# Side-chain changes in a minibinder against a bacterial PIN domain-containing protein

The starting design was a helical minibinder of 94 residues, modelled against a bacterial PIN domain-containing protein. All structures and changes in binding described here were computed from predicted interfaces, and none was measured.

Target sequence: MTKIYLDTCCLNRPFDDQTQERVRLESEAVLAVLSRIERSEWSWAGSDVLTDEIEQTLDTQKLSRAKLLSGFIQENVEIGAREERRAKELQAAGFQLFDALHIACAESAKADVFLSTDDRLLKLAKRLSKRLRIRVENRLVWVEEMI

Starting design: HQHLKNVYRLHSMIVADAKANYLGASGGEKAKRKAELDRAFNRAVRSVSKLAPKVGISAGEVKSQFEKLVAAPSEAEEARLVEEFLEEIDRAAQ

Folding the sequences together gives this model.
Amino acid sequence: MTKIYLDTCCLNRPFDDQTQERVRLESEAVLAVLSRIERSEWSWAGSDVLTDEIEQTLDTQKLSRAKLLSGFIQENVEIGAREERRAKELQAAGFQLFDALHIACAESAKADVFLSTDDRLLKLAKRLSKRLRIRVENRLVWVEEMI
Amino acid sequence: HQHLKNVYRLHSMIVADAKANYLGASGGEKAKRKAELDRAFNRAVRSVSKLAPKVGISAGEVKSQFEKLVAAPSEAEEARLVEEFLEEIDRAAQ
């Protein structure tokens, strides 16, 4: 079964303004991923990092939507000593802390992919791909490849 | 009590990172980084204090621990404080 790790910004895209073609395409990709997770065709691994980011959301509607969608998470990675050490290695390589924590958790979950919309993260992950144990990919690219 | 340790570990990393960004900032960025550190501190205290009473650790003790972390003069002292509090959690859970 394909295992996906999603970042927080993926959860809000379907509720953003859909008048821009790019936003609409990204929203369709996220909904396609969530549909396969809902049908148990793919599994969703989350983490305490993702939970913390969701709980920091100030917009109460976005918070409620993210919490509702996170109900489909099938397993959770906590930050132990292994994840802390790995995240510090990734920070030293140039990743920002939260990106490093997400990658460390996705690796611990043995996810097939970490799906993100952050271009800065995607560019760095591509440059450092040989130092990563998982694939970091844009959700549009992933969906086009897999669906 | 393992969940409490893991939540403390996460927030100690977040606070330490925000502290490093603040100390490394200059000019107009200093105020922004200070605000980020203050938010990280408050979030850390809130999150850990929700769990700490389960092992008899008070919210005041949690706040004091993060105050020490922010005040620490080096990364080595930060690491020592984190390990010491993780051990305290273990002892409190027995």

The binder lay with its first helix along the target. Binder His3 and Asn6 hydrogen-bonded to target Glu78, Arg9 formed a salt bridge with target Glu84, and Leu10 rested on target Asp48 and Ile79. Further along, binder Met13 met target Glu84 and Leu101, Ile14 met target Phe98, and Asp17 hydrogen-bonded to target Gln91. From the second helix, Arg43 reached target Asp52 and Gln56.

Each variant was compared with the parent, the best design up to that point. All changes were in the binder.

## Asn6Leu + Arg9Met + Met13Phe

With these three first-helix changes, computed binding went down sharply, and the model could not place the binder reliably. Leucine could not reproduce the hydrogen bond from Asn6 to target Glu78, nor methionine the salt bridge from Arg9 to target Glu84. Stripping polar partners from an acidic surface was a plausible cause, although the rigid ring at position 13 may also have contributed.

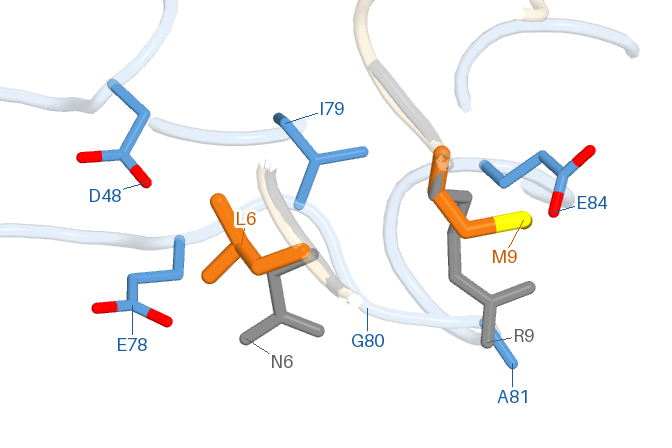
Arg9Met and Asn6Leu laid onto the parent's pose near target Glu78, Ile79 and Glu84, with old side chains gray, new ones orange and target residues blue. Here and below, any dashes link polar atoms that lie close in one sampled model; the description keeps to bonds found in a majority of the models.

## Gln2Glu

Gln2Glu was predicted to be advantageous, and the variant became the parent. Gln2 had only grazed target Glu78, and the glutamate made no lasting contact, while binder Met13 gained one with target Lys88. These contacts did not readily explain the gain. A negative charge near the start of a helix often stabilizes it, which may have helped here.

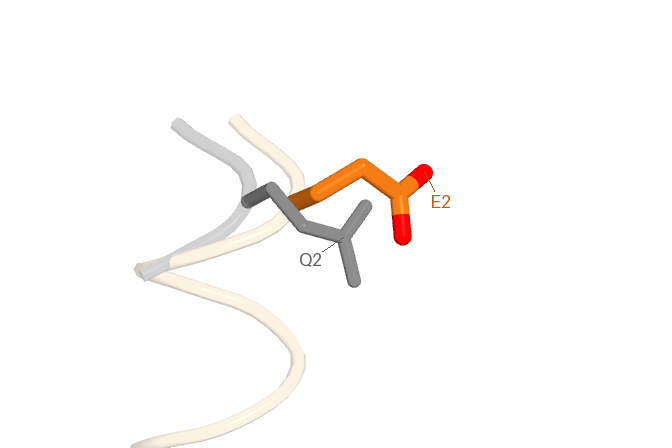
Gln2Glu, with no target residue near enough to be drawn.

## Ile14Ala

The Ile14Ala variant was far less likely to bind, by the model. Alanine still touched target Phe98, but a methyl group offers an aromatic ring much less nonpolar surface than isoleucine does. Binder His11 and Ser47 gained hydrogen bonds to target Asp52, whereas His3 lost target Glu78 and Arg9 lost target Ile79, suggesting that the helix had settled differently.

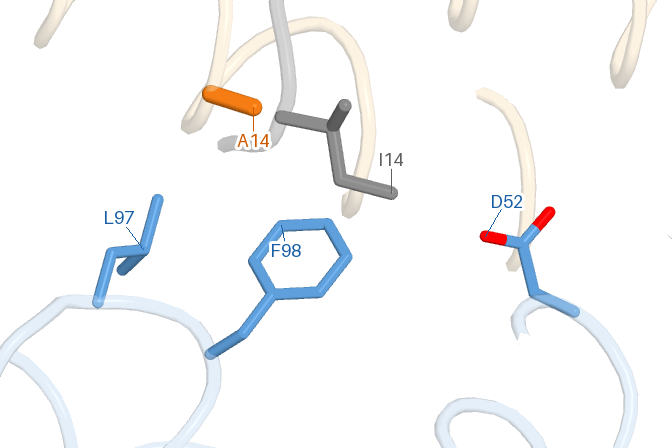
Ile14Ala beside target Asp52, Leu97 and Phe98.

## Asn6Asp + Arg9Ser + Val82Gln

Together, these changes were predicted to be severely damaging, and no dependable pose emerged. Aspartate would put a negative charge beside target Glu78, and serine would remove the positive charge paired with target Glu84. Val82, in the fourth helix, had been only marginally in contact with that glutamate. The three effects could not be separated.

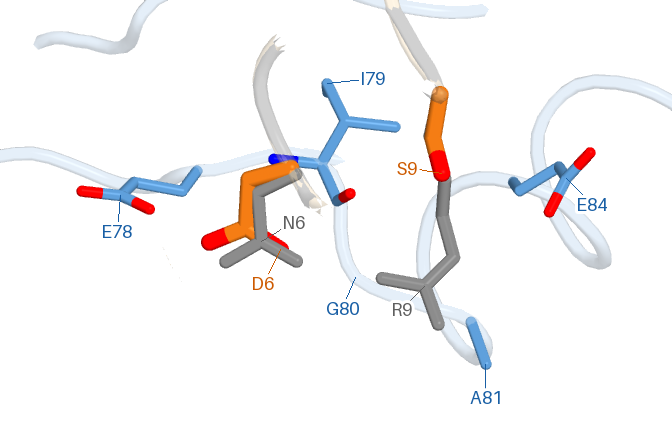
Arg9Ser and Asn6Asp laid onto the parent's pose, near target Glu78, Ile79 and Glu84.

## Leu10Ile

Leu10Ile was predicted to bind much more weakly. Isoleucine kept leucine's contacts with target Asp48 and Ile79 and added Val49. However, binder His3 and Asn6 both lost their hydrogen bonds to target Glu78, with Asn6 bonding to target Asp48 instead. Because the two side chains are isomers, shape probably mattered: branching next to the backbone may have nudged the helix out of place.

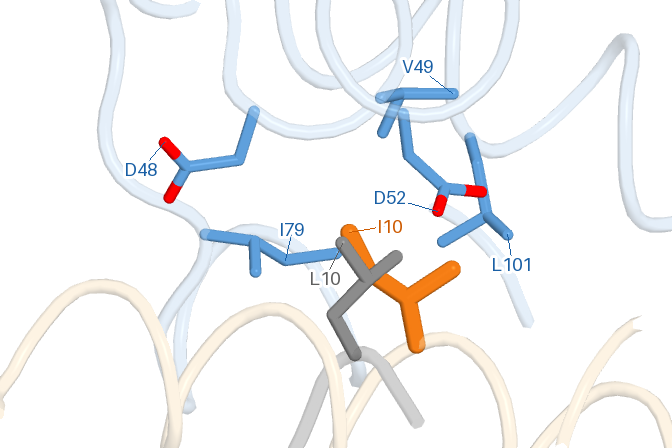
Leu10Ile among target Asp48, Val49, Ile79 and Leu101.

## Ser64Glu

Ser64Glu was predicted to be tolerated, leaving computed binding essentially unchanged, and the parent was kept. Neither side chain at this third-helix position made a persistent contact with the target, so the added charge presumably had little to act on.

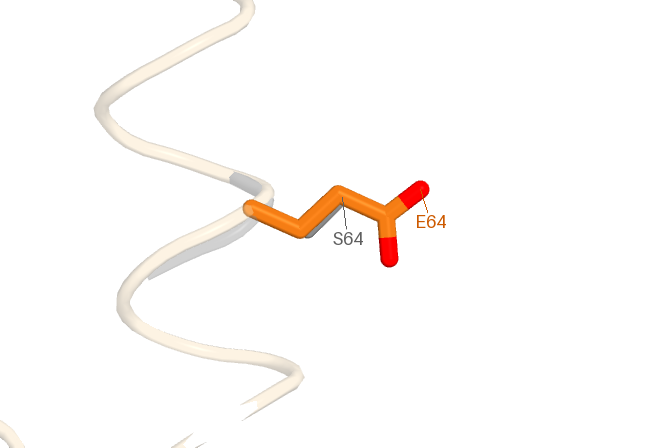
Ser64Glu, where no target residue lies close enough to appear.

## Arg9Asn + Leu10Lys + Arg43Tyr

This combination was far inferior by the score, and the binder shifted on the target. Asn9 kept none of the arginine's contacts. Lys10 formed a salt bridge with target Asp48 but left Ile79, while Tyr43 traded a salt bridge with target Asp52 for packing against Val49, Asp52 and Phe98. New polar contacts elsewhere, including binder Arg39 with target Glu53, apparently did not make up for the lost hold on target Glu78 and Glu84.

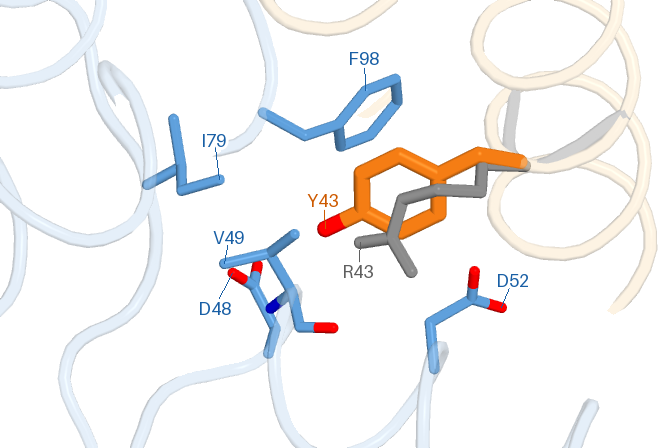
Arg43Tyr near target Val49, Asp52 and Phe98, with the parent laid onto the new pose.

## Arg9Gln

On its own, Arg9Gln sent computed binding steeply down and left the pose uncertain. Arginine had lain across target Ile79, Gly80 and Ala81 while pairing with Glu84. Glutamine is polar but shorter and uncharged, so the arginine's reach, charge or both appeared essential. That loss might have sufficed to explain the earlier variants that replaced Arg9.

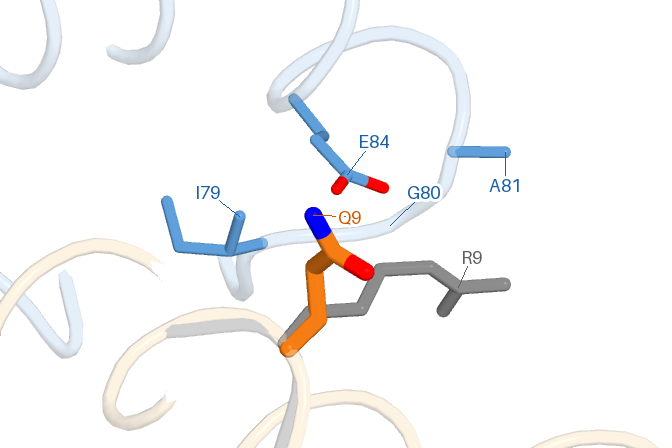
Arg9Gln laid onto the parent's pose, beside target Ile79, Gly80, Ala81 and Glu84.

## Arg9Gln + Leu10Thr + Asp17Asn

The variant carrying these three changes was much less likely to bind, by the model, which found no convincing placement for it. Threonine offered less nonpolar surface for target Ile79, and asparagine removed the charge from the residue that had bonded to target Gln91. Since Arg9Gln alone had been heavily penalized, little could be concluded about either addition.

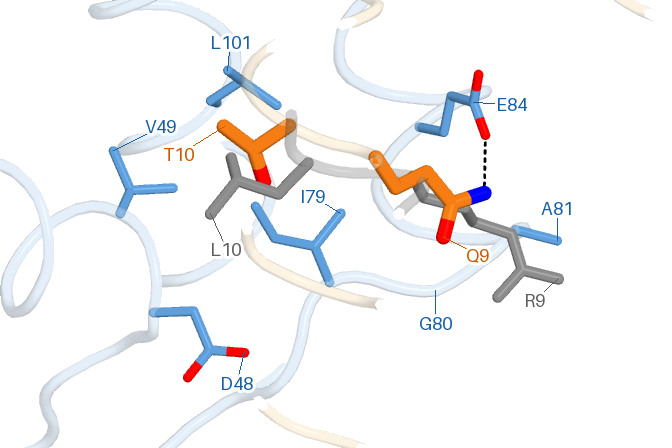
Arg9Gln and Leu10Thr with target Asp48, Ile79, Glu84 and Leu101.

## Ile14Val

Ile14Val was predicted to be strongly damaging. Valine, just one carbon smaller, still contacted target Phe98, and the contacts gave no clear account of so large a drop. Taken with the alanine variant, it suggested that this site needed to be filled closely.

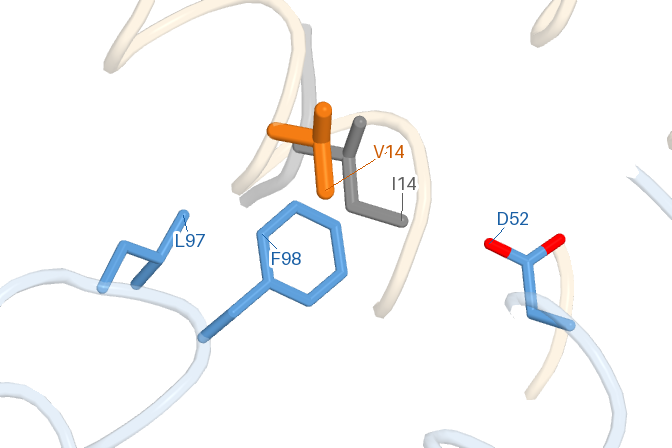
Ile14Val next to target Asp52, Leu97 and Phe98.

## Ile14Tyr

With Ile14Tyr, the binder was predicted to bind more weakly, though the penalty was milder than for alanine or valine. The ring reached target Leu97 and Leu101 as well as Phe98. Meanwhile, binder His3 lost target Glu78, and Asn6 left target Ile79 and gained Asp48. The extra bulk seemed to be accommodated at the expense of the helix's first turns.

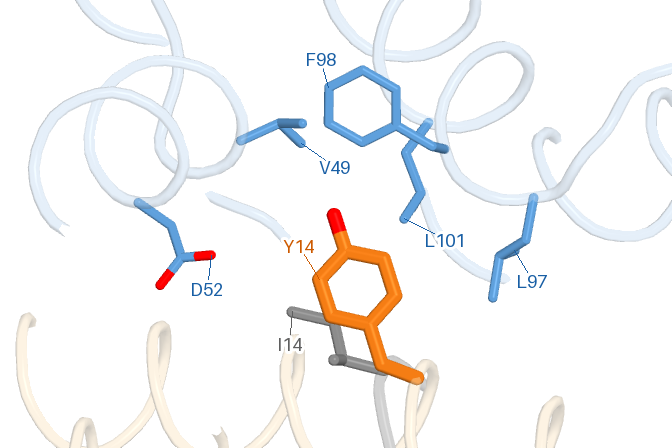
Ile14Tyr against target Leu97, Phe98 and Leu101.

## Asn6Ile + Met13Arg + Arg43His

Computed binding fell heavily for this set, with no reliable pose. Isoleucine could not replace the side-chain hydrogen bond to target Glu78. Arginine would bring a charge to where methionine had lain against target Glu84, Lys88 and Leu101, and histidine would probably give up the salt bridge to target Asp52. No single change could be blamed.

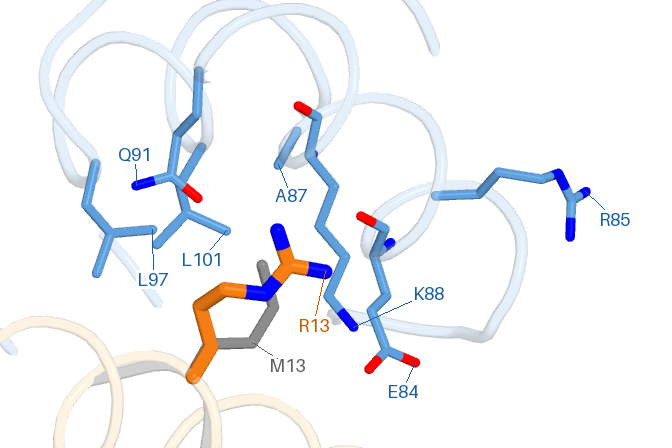
Met13Arg laid onto the parent's pose, near target Glu84, Lys88, Leu97 and Leu101.

## Val7Phe + Arg43His + Leu86Phe

This variant was superior by the score and became the parent, retaining Gln2Glu. Phe7 lay against target Asp48, where valine had made no lasting contact. His43 replaced the salt bridge to target Asp52 with a hydrogen bond and still touched Gln56. Position 86, in the fourth helix, stayed out of the interface.

Binder Arg9 gained a hydrogen bond to the backbone of target Ile79, and Leu10 reached target Val49. His3 moved its hydrogen bond from target Glu78 to Asp48, and Met13 lost target Lys88. A snugger seat for the first helix may have explained the gain, but the credit belonged to the three changes jointly.

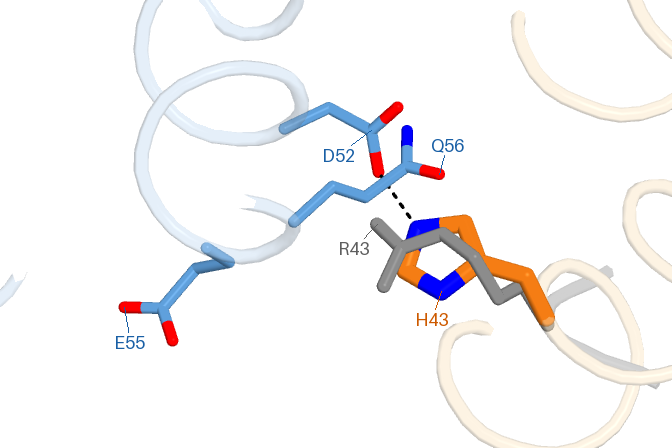
Arg43His beside target Asp52, Glu55 and Gln56.

## Leu10Pro

Leu10Pro was less likely to bind than the new parent, by the model. Leucine had touched target Asp48, Val49, Ile79 and Leu101, whereas proline retained only Ile79. Binder His3 and Phe7 also lost target Asp48, although His3 regained its bond to target Glu78. Proline is compact and lacks the backbone NH that a helix needs, so both packing and helix geometry probably suffered.

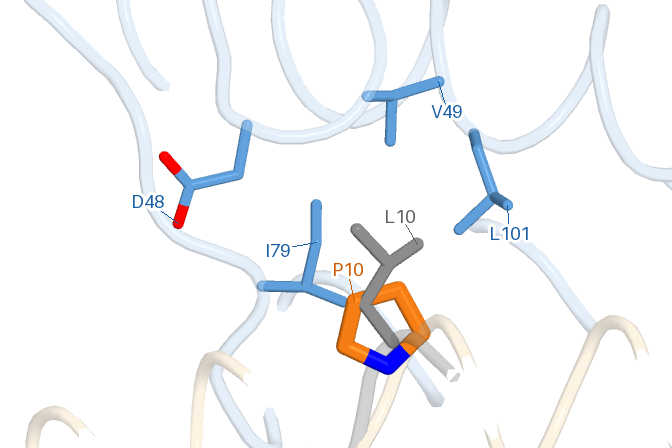
Leu10Pro with target Asp48, Val49, Ile79 and Leu101.

## Leu10Ala + Met13Arg + Ile14Val

These changes were predicted to weaken binding greatly, and the binder's position could not be established. They shrank the side chains facing target Ile79 and Phe98 and introduced a charge near target Leu101, presumably eroding the nonpolar center of the interface. Ile14Val alone had already been very costly in the previous parent.

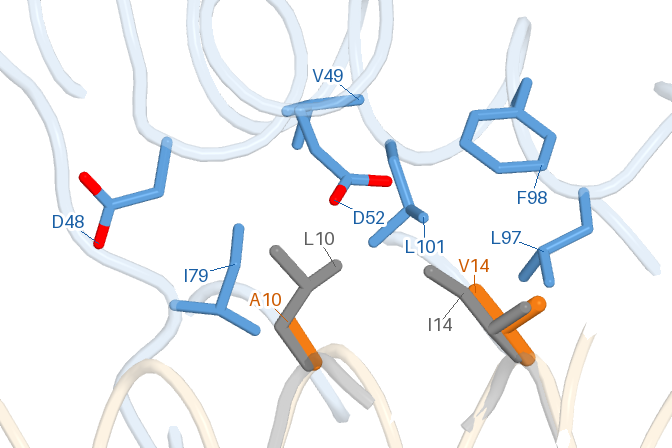
Leu10Ala and Ile14Val laid onto the parent's pose, near target Val49, Ile79, Phe98 and Leu101.

## The final design

The best design carried Gln2Glu + Val7Phe + Arg43His + Leu86Phe. It was far superior to the starting design by the score, and its interface was predicted with confidence.

Final design: HEHLKNFYRLHSMIVADAKANYLGASGGEKAKRKAELDRAFNHAVRSVSKLAPKVGISAGEVKSQFEKLVAAPSEAEEARLVEEFFEEIDRAAQ

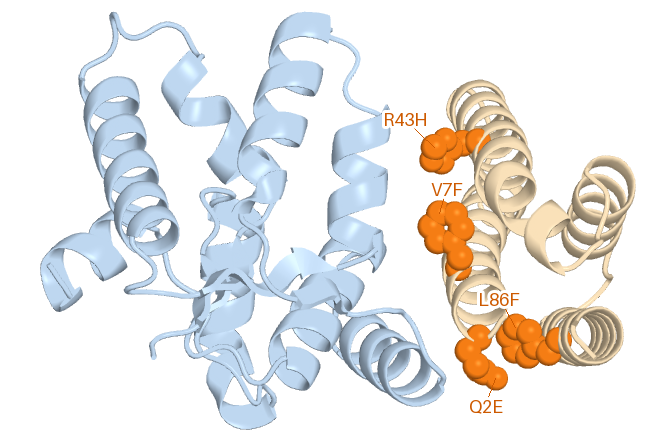
The whole final complex, with the target pale blue, the binder pale orange and side chains that differ from the start as orange spheres.

## What the predictions favored at this target

The predictions favored one well-seated helix with a nonpolar center and polar partners for the surrounding acidic residues. The clearest preferences were for a long, positive arginine at binder position 9, facing target Glu84, leucine at 10 against target Val49, Ile79 and Leu101, and isoleucine at 14 against target Phe98.

The best design also had His3 and Asn6 as hydrogen-bond partners for target Asp48 and Glu78, a flexible, nonpolar Met13 at target Leu101, and a polar Asp17 at target Gln91, though none was changed alone. Glutamate was favored at position 2, while aromatic Phe7 at target Asp48 and hydrogen-bonding His43 at target Asp52 were favored only as a set with Phe86.

By the model, the changes to avoid were removing Arg9, placing a beta-branched residue or proline at position 10, and shrinking or enlarging Ile14. Even conservative replacements at these three positions were predicted to be costly, and new contacts did not guarantee better computed binding.